Student: Which surface of the target does this nanobody cover?

Tutor: The target is the mitochondrial 10 kDa heat shock protein. The binder covers several beta strands and their neighboring loops, where hydrophobic side chains lie beside charged ones. All structures and binding changes here are computed, reflecting a model's assessment of each interface rather than a measurement.

Student: Here is the target sequence: IKFLPLFDRVLVERFTAETVTKGGIMLPEKSQGKVLQATVVAVGPGSVTQKGEIHPVSVKVGEKVLLPEYGGTKVILDDKDYFLFRDADILGKYVE

And the starting binder: QVQLAETGGGLVQPGGARTLSCAASESISSLHSMGWYRQAPGKPRELVAEITKYGRITYGDSLKGRFTISRDNAANTVNLQMNNLAPEDTALYYCNARWASEYLLTTYWGQGTQVTVSS

Backbone model:
């Protein structure tokens, strides 16, 4: 299947619990709650301004982002969970 | 379009081992992820193992410890080492790949290779 986010929507793949503990301390998966780190896997073209111009999303495919604790829409694509967020709802991106 | 070709299936005795291999028509280093799913008759398809181009690995809930996924960039394959096979591992094993372009996420499937575990 192919999936294209519309407007300013961003499709993400959440990290597994193992990736969020790589700082050297292993925590039980049950004690961590929801994983809030994710990789961007597709982006929409952006929002349309009142002038009809495209305001592109703030993130790119491959970037690591921090998600809000609530919100987002689960999208199941070929037996795998992804999540769809509006660009403005993503809290930040990790930069090297 | 990405084409995937599975090899390595066949009949295996209980307790035996087998390696499945999946060759891709595109460089596997450019794919977001590759992995293995399996489907036994009358059951839903389930994740066996997945590896992303960043090296993150995920195993299906009941399979960790017996199965190992690895990537061979030189051979352009993703391999699944299966150890201590049991009859419940009998299934059609599918290779899959996910391509993430800037605007589009696409999933590709192989045709599957049968693994049958019986005495």
């Amino acid at each position: 299947i192919k999936f294209l986010p519309l407007f300013d929507r961003v499709l993400v793949e959440r990290f597994t619990a193992e990736t969020v503990t790589k700082g050297g301390i292993m925590l039980p998966e049950k004690s961590q709650g929801k994983v809030l780190q994710a990789t961007v896997v597709a982006v929409g073209p952006g929002s349309v301004t009142q002038k009809g111009e495209i305001h592109p999303v703030s993130v790119k495919v491959g970037e690591k982002v921090l998600l809000p604790e609530y919100g987002g829409t689960k999208v199941i694509l070929d037996d795998k969970d992804y999540f769809l967020f509006r660009d403005a709802d993503i809290l930040g991106k990790y930069v090297e | 379009q990405v084409q995937l070709a599975e090899t390595g299936g066949g009949l295996v005795q209980p307790g035996g081992a087998r390696t499945l291999s999946c060759a891709a028509s595109e460089s596997i280093s450019s794919l977001h992820s590759m992995g293995w799913y399996r489907q036994a008759p009358g059951k839903p398809r389930e994740l066996v193992a997945e590896i992303t181009k960043y090296g993150r690995i995920t195993y299906g809930d009941s399979l960790k410890g017996r199965f190992t996924i690895s990537r061979d960039n030189a051979a352009n394959t993703v391999n699944l080492q299966m150890n201590n096979l049991a009859p419940e591992d009998t299934a059609l094993y599918y290779c899959n790949a996910r391509w993430a372009s800037e605007y589009l996420l696409t999933t590709y499937w192989g045709q599957g290779t049968q693994v049958t575990v019986s005495s």

Numbering runs sequentially along each chain, with no antibody scheme, and the baseline is the best design so far. Judge R98N, in the binder's CDR3: does predicted binding drop?

Tutor: R98 hydrogen-bonds to the target's Y82 and the backbone of L77 and D78, and lies against K80. Yes, predicted binding drops sharply, and the model cannot place the variant reliably. Asparagine is probably too short to span those partners.

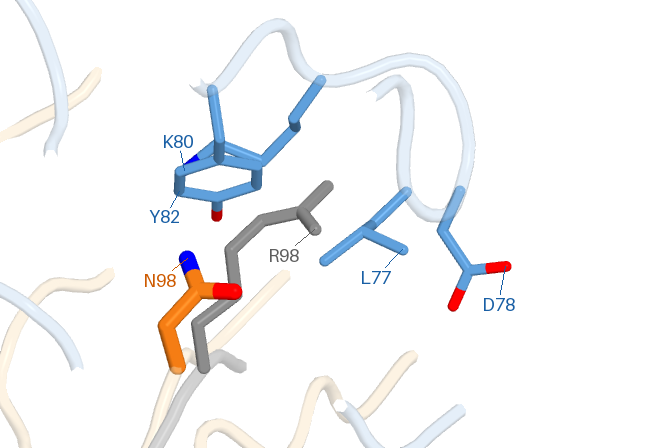
R98N with target L77, D78, K80 and Y82, showing the old side chain in gray, the new one in orange and target residues in blue. Each close-up shows one of several predicted models, with close polar atoms joined by dashes; the description keeps to bonds found in a majority of the models.

Student: Binder A100, also in CDR3, rests against target V41. Is predicted binding lost with A100F?

Tutor: Yes, modelled binding declines steeply. No dependable arrangement emerges, though a reasonable inference is that a phenyl ring cannot fit where a methyl group sits.

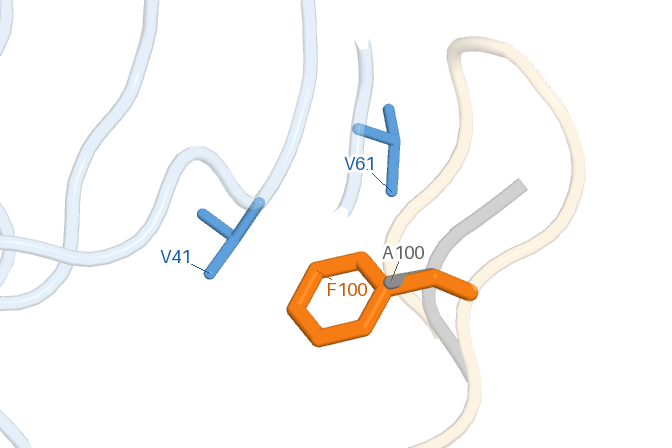
A100F with target V41 and V61.

Student: L105 in CDR3 makes a backbone hydrogen bond with target F3 and nestles among L11, V41 and Y82. Would swapping the baseline for L105R improve our hit?

Tutor: No, the prediction is a major setback, with the binder's position left uncertain. Arginine would bring a charge into largely hydrophobic surroundings, which is likely costly.

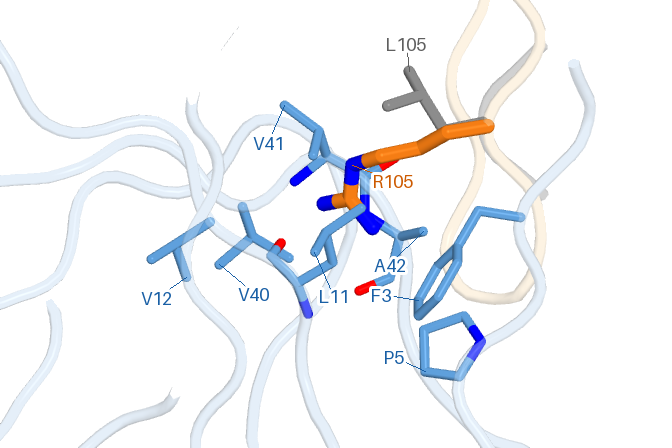
L105R laid onto the baseline pose, with target F3, P5, L11, V12, V40, V41 and A42.

Student: Would A100G, S101L, Y103F and L105F together make the binder better?

Tutor: All lie in CDR3. A100 meets target V41, S101 grazes V41 and V61, Y103 covers V43 and G44, and L105 contacts F3, L11, V41 and Y82. Probably not; the variant looks far worse. With no trustworthy complex and four simultaneous substitutions, none can be singled out.

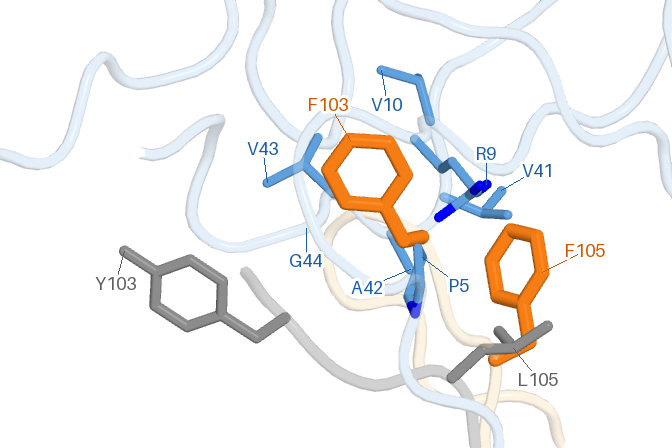
Y103F and L105F laid onto the baseline pose, with target P5, R9, V10, V41, A42, V43 and G44.

Student: Does Y103R alone, replacing the ring over target V43 and G44, confer improved recognition?

Tutor: Yes, predicted recognition improves, and Y103R enters the baseline. R103 lies against target P45, while binder T58 loses its contact with target T16. Arginine's long, flexible chain may suit this loop, touching the proline while leaving its charge in water.

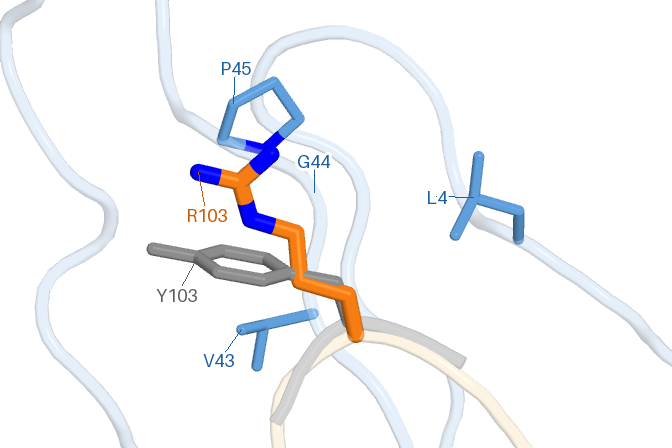
Y103R with target L4, V43, G44 and P45.

Student: Binder S101 now only brushes target V41, A42 and V61. Would S101G be a gain or a loss for predicted binding?

Tutor: A predicted gain, so it is carried forward with Y103R. Glycine skims the same residues, and binder Y54 loosens from target T39. These contacts do not explain the gain; perhaps glycine lets CDR3 bend more comfortably.

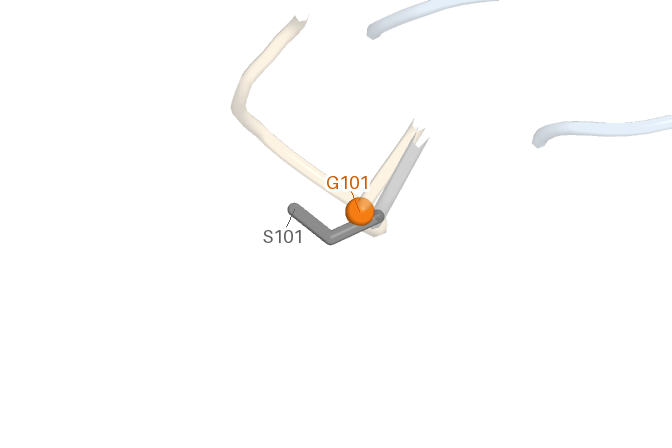
S101G, with no target residue close enough to be drawn.

Student: Judge the variant with R56Y in CDR2 and R98F, L105I and T106D in CDR3: does predicted binding drop?

Tutor: R56 leans on target F15, R98 bonds to L77, D78 and Y82, L105 occupies the patch around V41, and T106 meets K2. Yes, it drops a long way in the model, which finds no convincing placement. Losing R98's hydrogen bonds may contribute, as R98N suggests, but this variant cannot separate the causes.

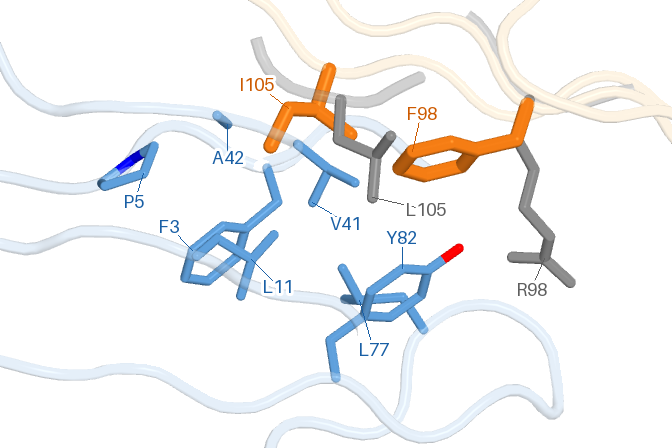
L105I and R98F laid onto the baseline pose, with target F3, P5, L11, V41, A42, L77 and Y82.

Student: Is modelled binding lost with E50D, A100V, R103K and L105F?

Tutor: E50, in CDR2, forms a salt bridge with target K80 and sits near the like-charged E13. Binder A100 touches target V41, R103 touches P45, and L105 holds its hydrophobic patch. Yes, predicted binding declines greatly, and the geometry is unresolved. Each substitution keeps its chemical class, so length and shape probably matter somewhere in this set.

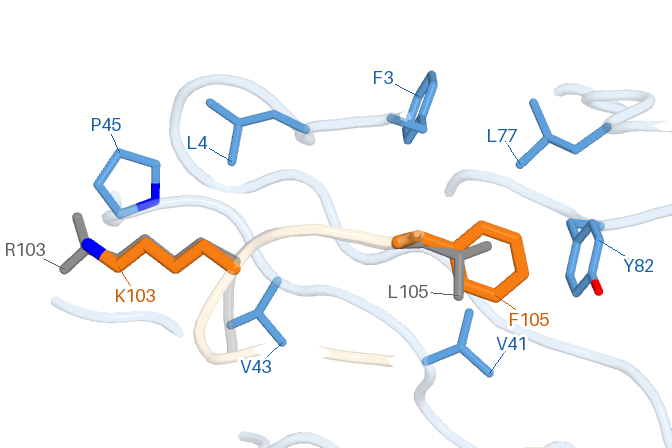
L105F and R103K with target F3, L4, V41, V43, P45, L77 and Y82.

Student: E102 in CDR3 shares a backbone hydrogen bond with target V43. Would swapping the baseline for E102R improve our hit?

Tutor: No, it is a large predicted setback. R102 keeps that bond, so the contacts offer no explanation. The charge reversal may be unfavorable in this particular arrangement of the loop.

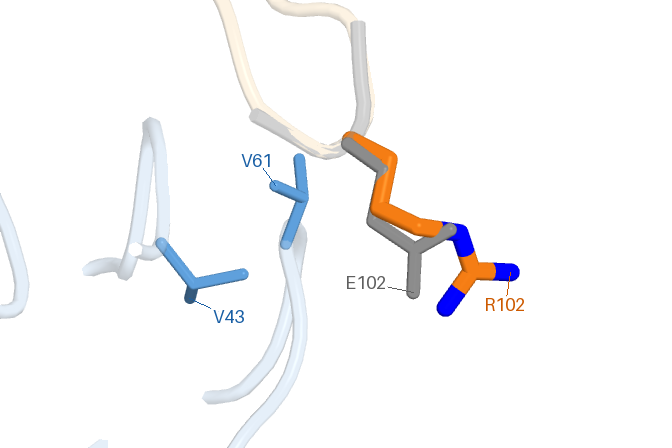
E102R with target V43 and V61.

Student: Y54 in CDR2 is only in faint contact with target T39 and G62. Would Y54K make the binder better?

Tutor: Probably not; it looks about the same, and the baseline stays. K54 donates a hydrogen bond to the backbone of target G62, but such a bond may do little more than replace one with water.

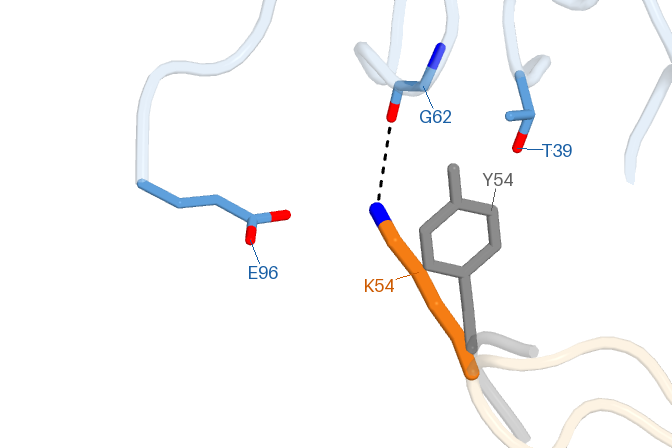
Y54K with target T39, G62 and E96.

Student: Back to the binder alanine against target V41: does A100P confer improved recognition?

Tutor: No, predicted recognition worsens greatly. The binder shifts, putting P100 against target V61 and moving H32 from target V41 to T39. Binder R98 gains a salt bridge with target E13 but lies near positive K80. Binder R45 loses its salt bridge with target D79, and E50 no longer rests against K80. Proline may constrain the loop so that the new contacts fail to repay the lost ones.

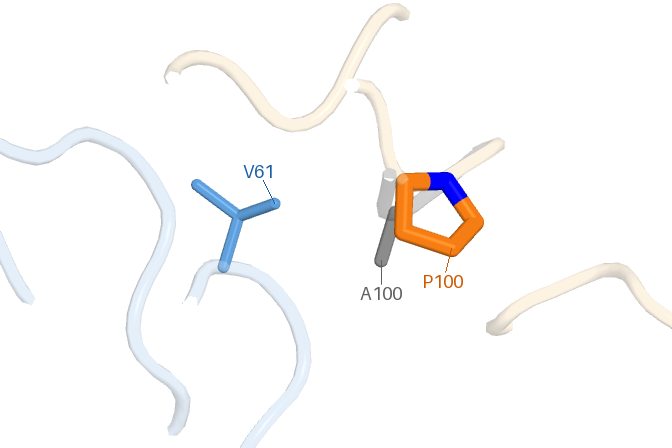
A100P with target V61, the old binder laid onto the new pose.

Student: Binder E50 pairs with target K80, close to E13. Would E50W be a gain or a loss for predicted binding?

Tutor: A heavy predicted loss, with no well-defined complex. Tryptophan removes the possible repulsion from E13, but giving up the salt bridge and adding a bulky ring beside charged residues probably costs more.

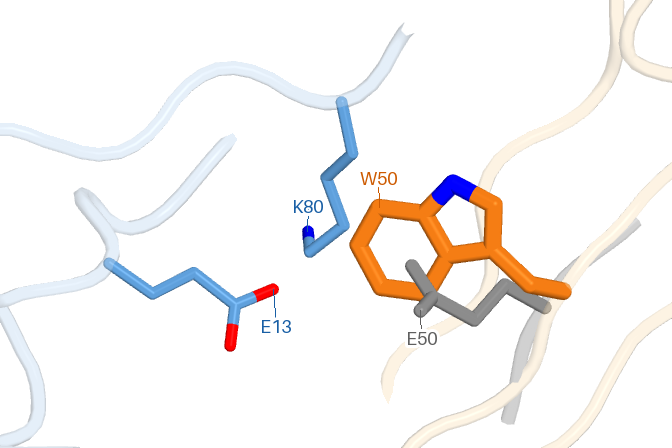
E50W with target E13 and K80.

Student: H32 in CDR1 hydrogen-bonds to target E13 and presses against V41. Judge H32S: does predicted binding drop?

Tutor: Yes, computed binding drops markedly, and where the binder would sit is unclear. Serine is likely too small to reach E13 or cover V41.

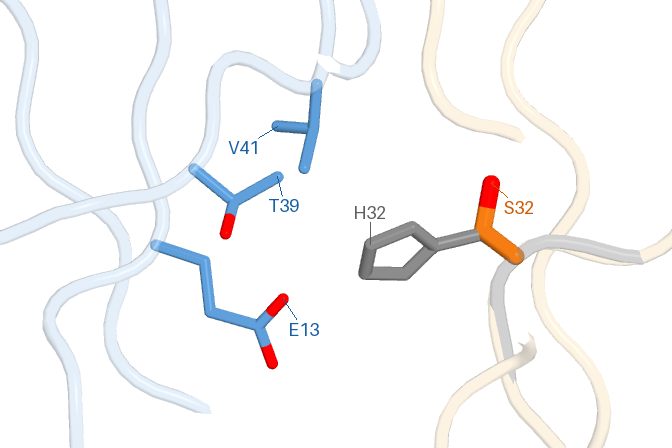
H32S laid onto the baseline pose, with target E13, T39 and V41.

Student: T52 in CDR2 has no consistent contact with the target. Is predicted binding lost with T52Y?

Tutor: Yes, it declines severely in the model. Y52 finds no lasting partner either, while binder R98 comes near target K80 and binder R103 meets target V43. Those changes do not clearly explain so large a loss; the ring may disturb neighboring binder loops.

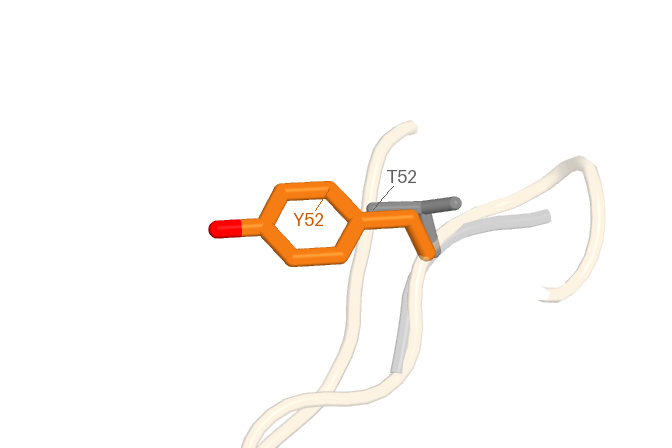
T52Y, the old binder laid onto the new pose, with no target residue close enough to be drawn.

Student: Would swapping the baseline for a variant with H32F, Y54K, E102R and L105M improve our hit?

Tutor: In the baseline, H32 contacts target E13 and V41, Y54 grazes T39 and G62, E102 bonds to V43, and L105 bonds to F3 amid L11, V41 and Y82. Yes, it is a predicted improvement, and all four substitutions are carried forward.

The binder shifts. Its F32 lies against target T39 and G62, and its K54 forms a salt bridge with target E96. Binder M105 makes a backbone hydrogen bond with target V41 and contacts both V41 and V61. R102 is left with only glancing contact, while R103 takes over the backbone bond to target V43. Binder R98 pairs with target E13, and A100 meets V61. In exchange, binder R45 loses its bridge to target D79, and E50 withdraws from E13 and K80.

Student: Yet Y54K alone looks neutral, and E102R alone far worse.

Tutor: Their effects probably depend on the pose, which here gives K54 an acidic partner and leaves R102 peripheral. No single substitution can take the credit. A100P produces some of the same contacts and fares badly, so shifting alone seems insufficient.

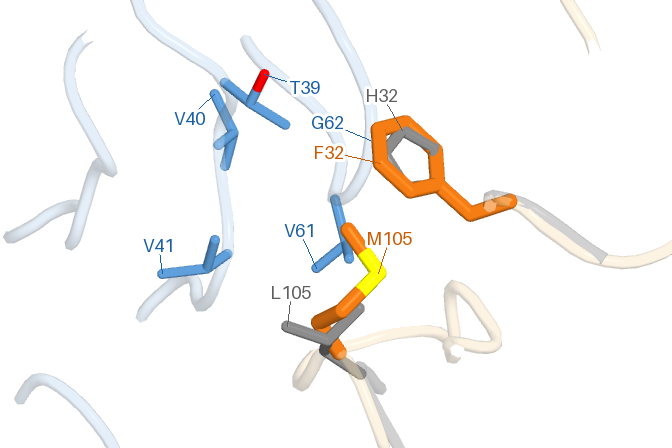
L105M and H32F with target T39, V40, V41, V61 and G62, the old binder laid onto the new pose.

Student: Binder G101 now just skims target V61. Would G101R make the binder better?

Tutor: Probably not; it looks much worse, and the model settles on no reliable placement. Together with S101G, this suggests that the loop needs glycine's small size or backbone freedom here.

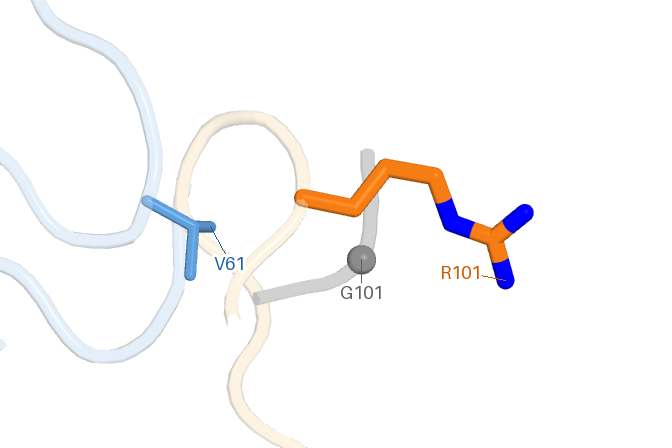
G101R laid onto the baseline pose, with target V61.

Student: Which design comes out best overall?

Tutor: The one carrying H32F, Y54K, S101G, E102R, Y103R and L105M. It is predicted to bind far better than the start, with a confidently modelled interface.

Its sequence is: QVQLAETGGGLVQPGGARTLSCAASESISSLFSMGWYRQAPGKPRELVAEITKKGRITYGDSLKGRFTISRDNAANTVNLQMNNLAPEDTALYYCNARWAGRRLMTTYWGQGTQVTVSS

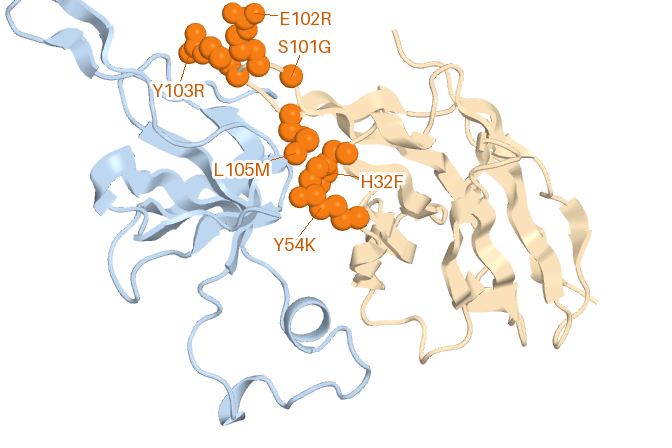
The final complex, with the target pale blue, the binder pale orange and side chains that differ from the start as orange spheres.

Student: So what does this target want from a binder?

Tutor: The predictions favor a CDR3 that makes backbone hydrogen bonds to target V41 and V43 and covers the nonpolar surface nearby. On the binder, that means a flexible hydrophobic residue at 105 against target V41 and V61, leucine at 104 against K2 and L4, and arginine at 103 reaching P45. Alanine at 100 and glycine at 101 keep this stretch compact.

Around that core, they favor positive binder residues facing the target's acids, R98 with E13 and K54 with E96, although K54 shows no benefit alone. They also favor a ring at binder position 32, near target T39 and G62, while binder R56 stays against target F15.

They disfavor bulk or proline at 100, arginine at 101 or 105, shorter side chains at 32 or 98, and large aromatics at 50 or 52. Arginine at 102 is tolerated only in the company of H32F, Y54K and L105M, so the predictions favor keeping those four together.